# Mutating a minibinder against Ribonuclease 3

The target is Ribonuclease 3 from Peptoniphilaceae.

Target sequence: MDFTILEEKIGIHFKDKSLLEAAFTHKTYAKEHNTNSYERLEFLGDSVLNFIVGDYLFHRGRYNEGMLTKYRSAFVREKSLKRAARDLNLSDFLLMGTELRRDEKYNVQIDDLYEALVAAIYLDRGFESAKYFVEKTLLQYDVTIDDDYKSRVQEIMQKRYRDNVLSYTTHEINPAALGNEDRFEAEVWISGKRLAAGRGRNKKSAENSAAEALIEKIDHGEV

Starting binder sequence: QRELTYDEFLVMMARELLEVARRYGPASKPRFRRLLMAFLGRAKEEESREAIRRVIEALDRAFS

In silico complex, binder last:
């Protein structure tokens, strides 16, 4: 496999090409060729990635422990890593065993390839190169956390309505609700005007859902 | 709701790394230990350095 196209795309040239190859080696190929697979790299990659993202967030914002953890998790969750892996076309470099390569229904977990690649970069070129890669390929995405919706709408609406703040009302809609079933409905208001509503299993969840609905209305020009 | 210091961030990350390492087998221990040593080298306050040392000791015990 020639990885030159990938190295040029990411701007990182490996000293040990076998590390780069391992990051794209499925266990079925590793067994056939008696080589290392990406599974051992992805564990290290998870830890290195979480540190890089947390370190980035620490230096770009003023966070308490809870908020730092929530934003970090949003960047490193499966859908974010899959997006980065797709944008880089990482699956194009995947080395699979003969029978698996013929299985057109097989779906590789491409988020695992992203993590393995981060680990390979870290091991071969060090922390600063891995940080450069993650900043370029993942940290440019916009992310939103569930608990951040209320804060975001408050900031947006304070810019529009200088001296007003949002207020929430909540009422119980299903006293018999169990588990994660919606039990409460919240409404978000400004100056006596209802802007949006949301539901949740508790008051906090319902308010967050109402805030999310308001953000969607703002994004569509309805508020 | 006070702001996190960098040493507190390092301690938090060290503890999370230990939880990840526990899910993976003993073969990964040297690589996780290397990362924890890097965190220790970045920490400045002795209380934080001690907390990270305790995490390293816990990693060592988990696979002994």
């Amino acid at each position: 496999m020639d990885f030159t196209i990938l190295e040029e795309k990411i701007g990182i040239h490996f000293k040990d090409k076998s590390l780069l190859e391992a990051a794209f080696t499925h266990k079925t190929y590793a067994k056939e060729h008696n080589t290392n697979s990406y599974e051992r790299l992805e564990f290290l990659g998870d830890s290195v990635l979480n540190f890089i993202v947390g370190d980035y967030l620490f230096h770009r914002g003023r966070y308490n422990e809870g908020m730092l953890t929530k934003y970090r998790s949003a960047f490193v969750r499966e859908k974010s890593l899959k997006r980065a892996a797709r944008d880089l076309n990482l699956s194009d470099f995947l080395l699979m065993g003969t029978e698996l390569r013929r299985d057109e229904k097989y779906n590789v977990q491409i988020d695992d390839l992203y993590e393995a690649l981060v680990a390979a970069i870290y091991l071969d070129r060090g922390f600063e190169s891995a940080k450069y890669f993650v900043e370029k390929t993942l940290l440019q995405y916009d992310v939103t956390i569930d608990d951040d919706y209320k804060s975001r709408v408050q900031e947006i609406m304070q810019k529009r309505y200088r001296d007003n703040v949002l207020s929430y009302t909540t009422h119980e809609i299903n006293p018999a609700a169990l588990g994660n079933e919606d039990r409460f409905e919240a409404e978000v208001w400004i100056s006596g005007k209802r802007l949006a509503a949301g539901r949740g299993r508790n008051k906090k969840s319902a308010e967050n859902s109402a805030a999310e609905a308001l953000i969607e209305k703002i994004d569509h020009g309805e508020v | 709701q006070r702001e996190l210091t960098y040493d507190e961030f390092l301690v938090m990350m060290a503890r999370e790394l230990l939880e990840v390492a526990r899910r993976y087998g003993p073969a990964s221990k040297p690589r996780f230990r290397r990362l924890l040593m890097a965190f220790l080298g970045r920490a400045k306050e002795e209380e934080s350095r001690e907390a990270i040392r305790r995490v390293i000791e816990a990693l060592d015990r988990a696979f002994s």

Every structure and every effect on binding described here is a computational prediction rather than a measurement.

## 1. V20->G + F39->L

Does V20->G + F39->L help the binder engage its target? Yes, predicted binding improves, and this variant becomes the working design.

In the binder's first helix, V20 only grazes target D46 and S47, and glycine makes no lasting contact. In the second helix, leucine replaces a bulkier ring against target F51, while binder R42 gains a salt bridge to target D55. Leucine may fit more easily beside F51, but neither mutation can be credited alone.

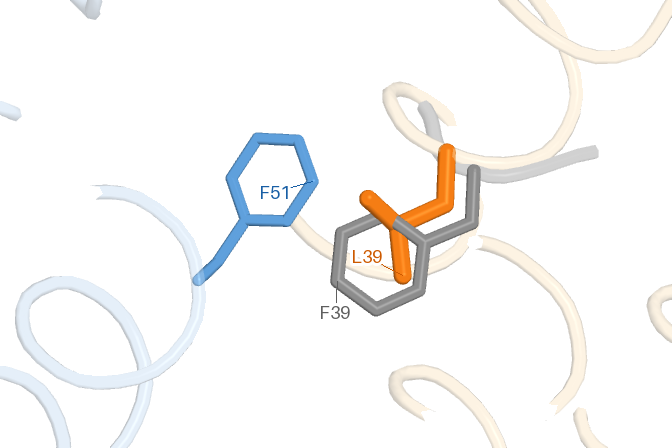
F39->L beside target F51, with the old side chain in gray, the new one in orange and target residues in blue. These views use one predicted model apiece and draw its polar contacts as dashes; the text counts only contacts that most of the models share.

## 2. M13->W

How is binding affected by M13->W? Very negatively, according to the prediction, so the working design keeps its methionine.

From the first helix, binder M13 rests against target N50 and F51. With tryptophan there, the binder has no reliable placement on the target. A slim, flexible chain probably settles into a space that cannot take a rigid double ring.

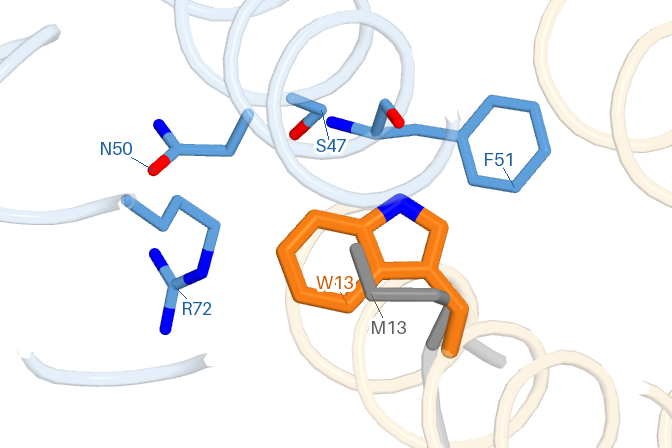
M13->W with target S47, N50, F51 and R72.

## 3. F9->Y

Would the F9->Y variant lose grip on the target? Yes, its predicted grip loosens sharply, and the mutation is dropped.

Binder F9, also in the first helix, nestles among target F51, G54, D55 and L68. Tyrosine adds only a hydroxyl, yet no convincing complex emerges. The likely reason is that this snug, largely nonpolar site has neither the room nor a suitable hydrogen-bond partner for that group.

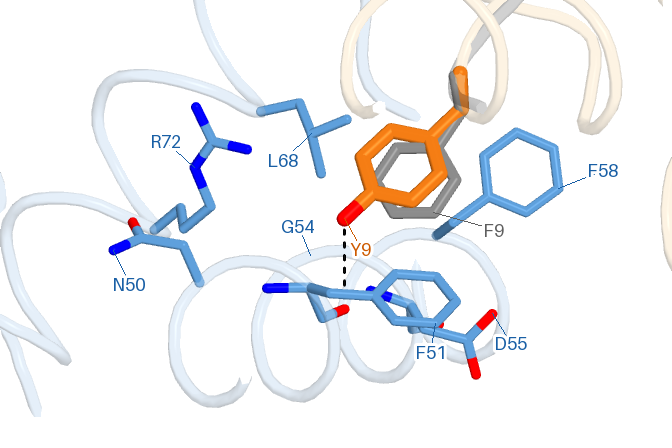
F9->Y among target residues including F51, G54, D55 and L68.

## 4. L35->R

Is the binder worse after L35->R than the working design? Yes, it is predicted to bind far worse, so leucine stays.

Binder L35 reaches from the second helix to target S47, V48 and Y122. The arginine variant cannot be placed with confidence, leaving its contacts unknown. Burying a long, charged side chain where a compact hydrophobic one sits is probably costly.

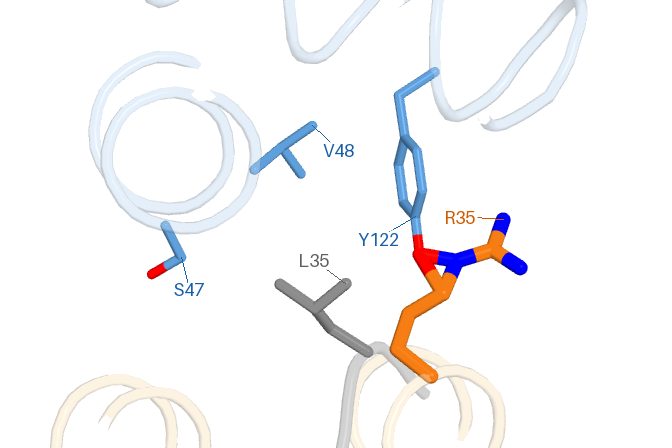
L35->R beside target S47, V48 and Y122.

## 5. M13->R + Y24->N

Will the target be bound less tightly after M13->R + Y24->N? Yes, much less tightly in the prediction, and neither mutation is kept.

In the working design, M13 lies against target N50 and F51, and Y24, further along the first helix, leans on target F43. The variant has no trustworthy bound arrangement. Placing a positive charge near target F51 and R72 may be the trouble, although the asparagine could contribute too.

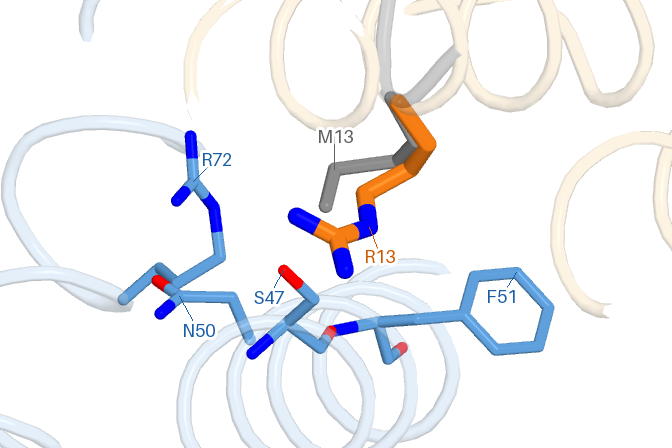
M13->R with target S47, N50, F51 and R72, the variant overlaid on the earlier design's pose.

## 6. L39->M

Can L39->M be counted as good for engaging the target? Yes, modelled binding improves, and methionine joins the working design.

Both side chains touch target F51, and the unbranched methionine may adapt better to its ring. Binder R42 loses its salt bridge to target D55 even as the design improves, suggesting that this charge pair matters little.

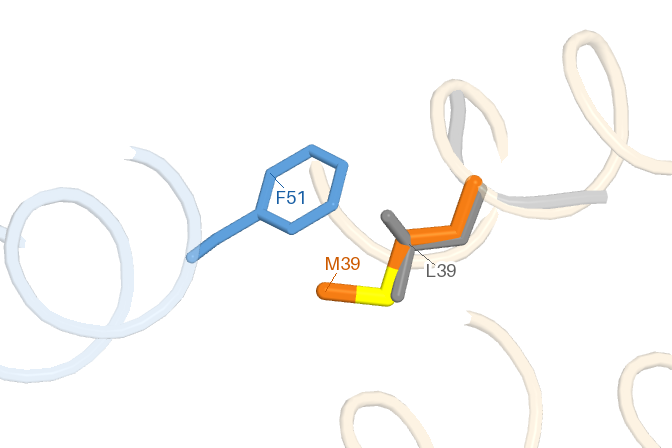
L39->M beside target F51.

## 7. Y24->A

What does Y24->A do to binding? It brings a large predicted gain, and the alanine is carried forward.

Despite its size, alanine still touches target F43, and binder R23 now settles against that ring as well. One reading is that tyrosine crowds this end of the first helix, whereas a small, helix-friendly residue lets its neighbor reach the target.

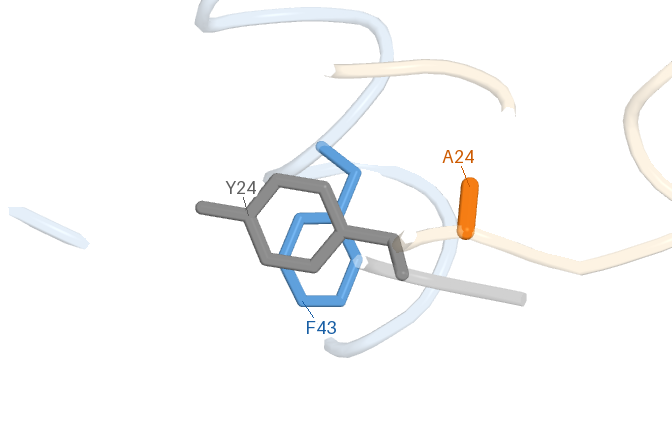
Y24->A beside target F43.

## 8. L17->A + A38->M

Would L17->A + A38->M loosen the binder's hold? No, its hold is predicted to tighten, and both mutations enter the working design.

Shortening binder L17 leaves only a glancing contact with target S47. In the second helix, methionine reaches target F51 and F127, where A38 had no consistent partner. Binder R34 also gains a hydrogen bond to the backbone of target L123. Covering more aromatic surface is a plausible benefit, though the mutations are not tested separately.

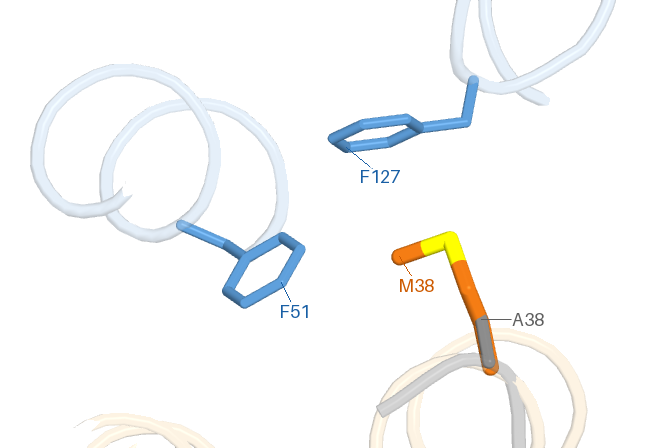
A38->M with target F51 and F127.

## 9. T5->F + F9->G

Does T5->F + F9->G make a worse binder than the working design? Yes, a far worse one by prediction, and the pair is discarded.

T5, in the binder's opening loop, just brushes target F58, and phenylalanine there finds no stable partner. Glycine at position 9 gives up target F51, G54, D55 and L68, merely skimming F58. Binder L4 picks up target F58 and L68, while binder M13 trades target N50 and R72 for G54. Losing the F9 ring is the likelier cause, but the loop mutation may share the blame.

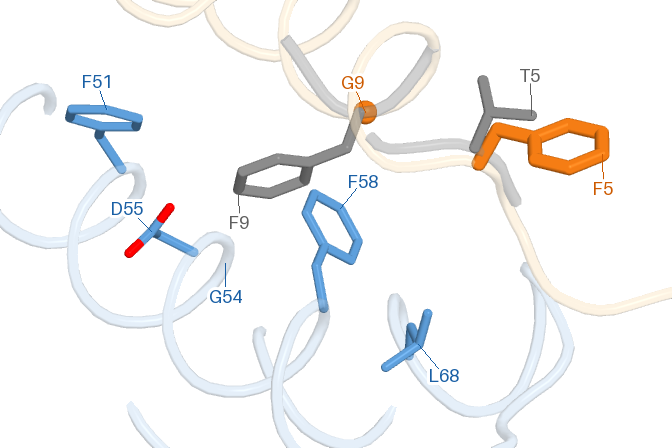
T5->F + F9->G with target F51, G54, D55, F58 and L68.

## 10. Q1->S

Will Q1->S leave the target less tightly bound? No, computed binding is about equal, and the working design keeps Q1.

Glutamine and serine both sit against N64 in a target loop. The tip of the binder seems content with either polar side chain.

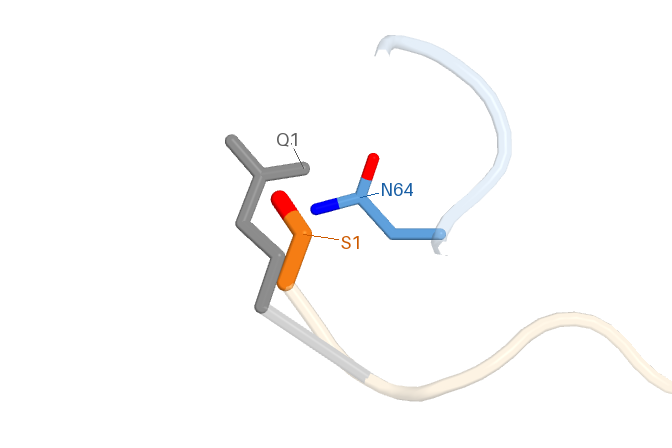
Q1->S beside target N64.

## 11. F9->Q + M13->A

Is F9->Q + M13->A beneficial for engaging the target? No, it is predicted to be highly detrimental and is left behind.

Together, binder F9 and M13 cover target N50, F51, G54, D55, L68 and R72. With one made polar and the other cut short, the binder's position becomes uncertain. Lost hydrophobic packing is the probable cause, though each mutation's share is unknown.

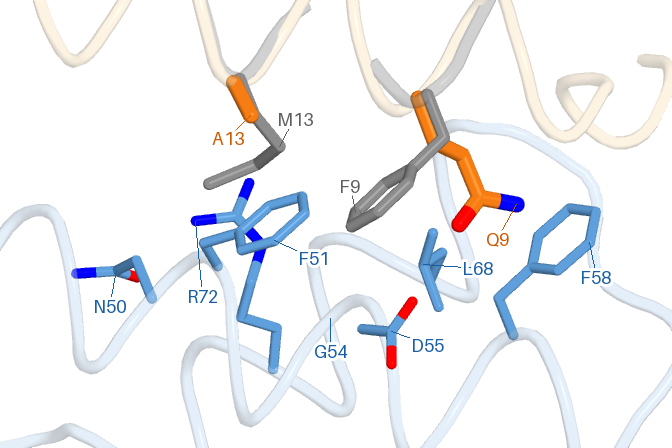
F9->Q + M13->A overlaid on the earlier design's pose, with target residues including N50, F51, L68 and R72.

## 12. M13->Y + R23->W

How does binding respond to M13->Y + R23->W? Negatively, in the prediction, so the working design stands.

Tyrosine keeps methionine's contacts with target N50, F51 and R72, adds G54, and hydrogen bonds to R72. Tryptophan still meets target F43 but cannot make the salt bridge that binder R23 forms with target D46. Either that loss or an awkward fit of the tyrosine could outweigh the added contacts.

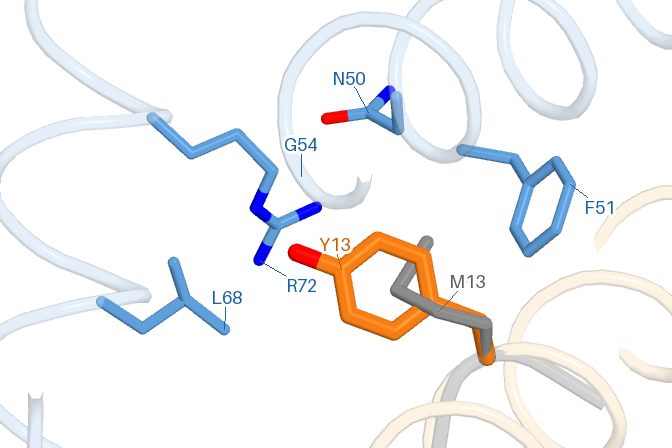
M13->Y with target N50, F51, G54, L68 and R72.

## 13. F9->N + R34->H

If the binder carried F9->N + R34->H, would its grip slip? Yes, its modelled grip loosens greatly, and neither mutation is adopted.

Small, polar asparagine only just reaches target L68 and loses the ring's other partners. In the second helix, R34 hydrogen bonds to the backbone of target Y122 and L123, whereas histidine bonds only to Y122. Binder L35 gains contact with target F51. The result fits a need for phenylalanine at position 9, without ruling out a cost from histidine.

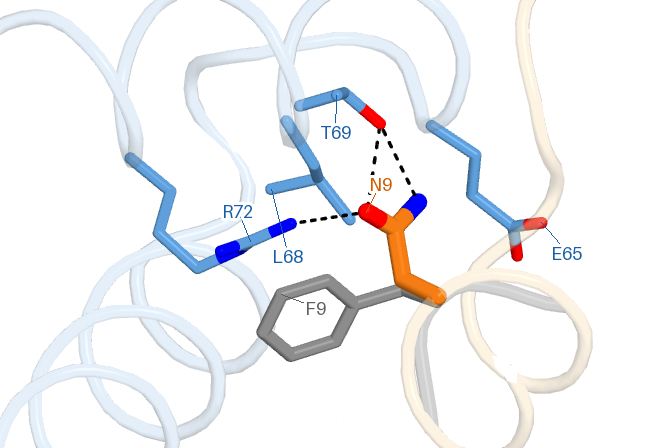
F9->N with target E65, L68, T69 and R72, the old binder overlaid on the new pose.

## 14. M39->L

Is the binder any worse after M39->L? No, it is expected to bind about the same, and methionine stays.

Leucine still meets target F51, although binder R34 and L35 stop packing against target Y122. Methionine beat leucine in variant 6, so its advantage may depend on the surrounding residues, which now include binder M38. The contacts do not settle this.

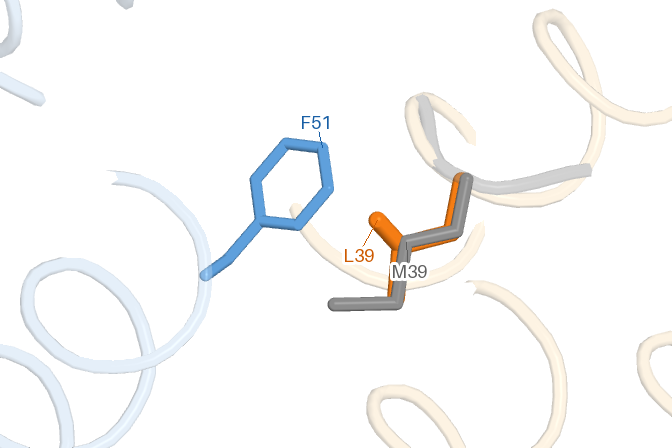
M39->L beside target F51.

## 15. R31->S + R42->Q

Will the target be held less tightly after R31->S + R42->Q? No, about as tightly by prediction, and the working design retains both second-helix arginines.

Serine keeps contact with target L44 but not L123. Glutamine hardly reaches target F51, giving up arginine's packing on F127 and its salt bridge to D55. These contacts appear dispensable, perhaps because long, charged side chains are nearly as comfortable in water.

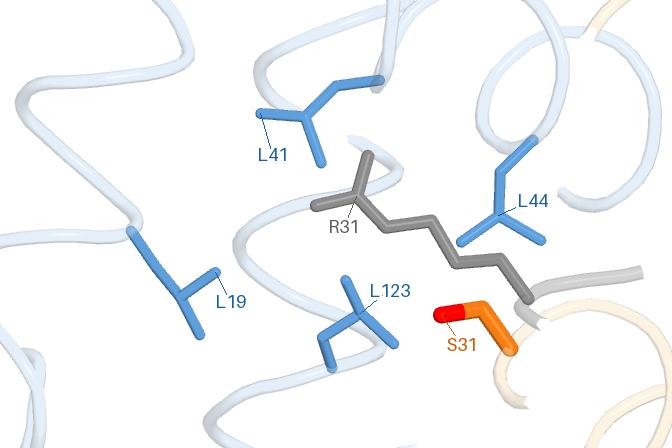
R31->S with target L19, L41, L44 and L123.

## 16. E3->D

Can E3->D be called an aid to engaging the target? No, its predicted effect is negligible, and E3 remains.

From the binder's opening loop, either acid lies against target R62 and forms a salt bridge with it. The loop is probably flexible enough to make up for the shorter side chain. Elsewhere, binder L35 loses its packing against target Y122, at no evident cost.

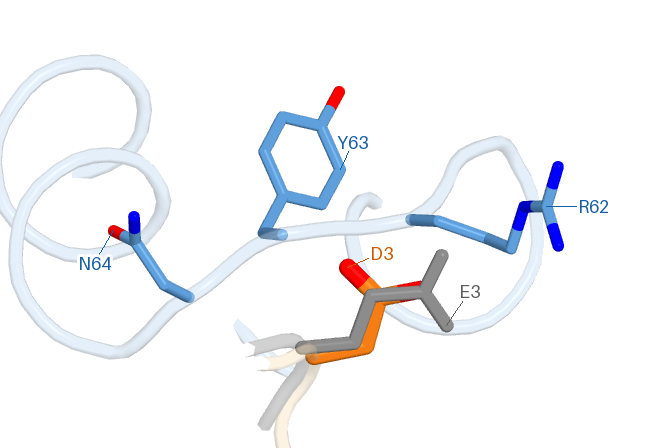
E3->D with target R62, Y63 and N64.

## 17. M38->Y

How does M38->Y affect binding? It doesn't, really, in the prediction, so the working design keeps M38.

Tyrosine covers target F51 and F127 just as methionine does, while binder R42 loses contact with both. The larger ring may simply take over surface that the arginine covered.

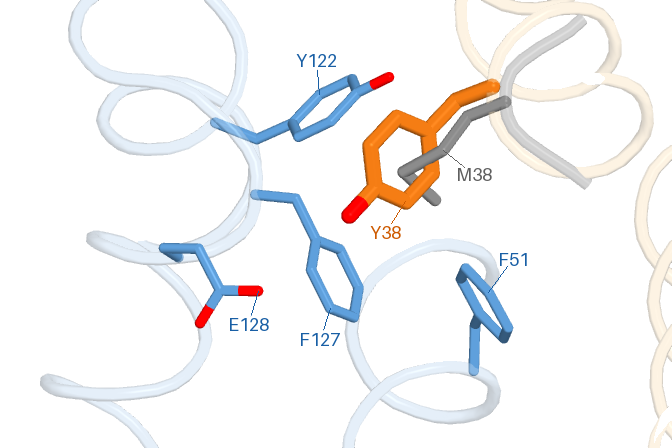
M38->Y with target F51, Y122, F127 and E128.

## 18. M38->L + R42->N

Would M38->L + R42->N cost the binder any grip? No, its computed grip stays about the same, and the working design is unchanged.

Leucine preserves the contacts with target F51 and F127. Asparagine only grazes F51 and loses both F127 and the salt bridge to target D55, while binder M13 slips off target R72. Position 38 seems to accept various sizable, largely hydrophobic residues, and binder R42 again looks optional.

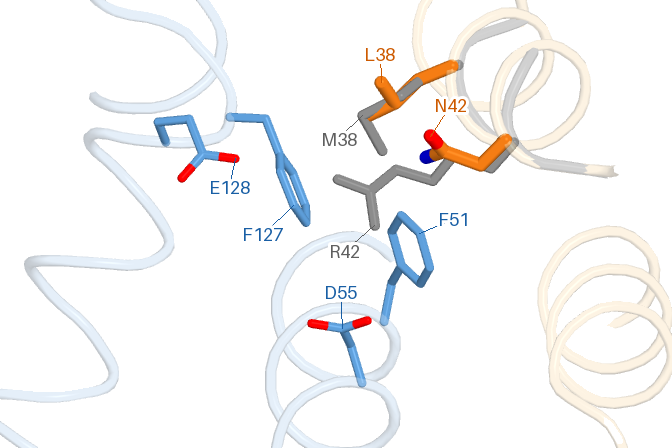
M38->L + R42->N with target F51, D55, F127 and E128.

## What this target wants from a binder

The best design overall is variant 8, which differs from the start by L17->A + V20->G + Y24->A + A38->M + F39->M. It is predicted to bind far better than the starting binder, with a confidently modelled interface.

Final binder sequence: QRELTYDEFLVMMAREALEGARRAGPASKPRFRRLLMMMLGRAKEEESREAIRRVIEALDRAFS

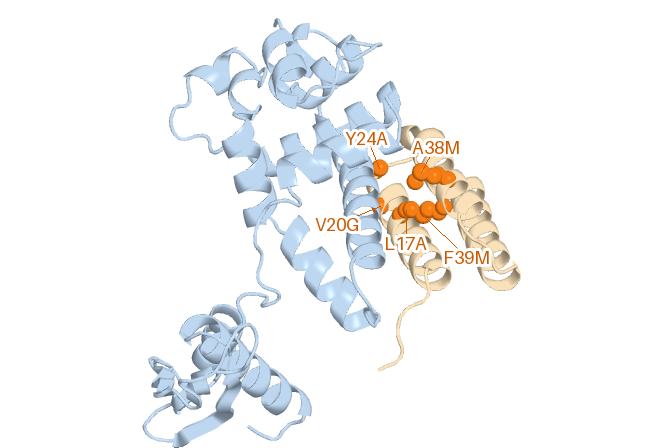
The whole final complex, with the target in pale blue, the binder in pale orange and side chains that differ from the start as orange spheres.

The predictions favor a hydrophobic cluster around target F51, supplied by both binder helices. In the first, they favor phenylalanine at position 9 and flexible methionine at 13: every variant that replaces either does worse, even with a change as modest as F9->Y. In the second, they favor leucine over arginine at 35, near target V48. Methionine or leucine suits position 39, and methionine, leucine or tyrosine suits 38.

Toward target F43 and S47, the predictions favor small binder residues, most clearly alanine at 24. Alanine at 17 and glycine at 20 fit that pattern, though each arrives with another mutation.

Polar contacts surround this core. Binder E3, E16 and R23 pair with target R62, R72 and D46, and binder L4 and R34 hydrogen bond to the target's backbone, though no variant isolates the worth of these bonds. Either acid serves at binder position 3, and positions 1, 31 and 42 tolerate smaller polar residues. The predictions argue chiefly against disturbing binder F9 or M13, putting a positive charge at 35, and placing a bulky ring at 24.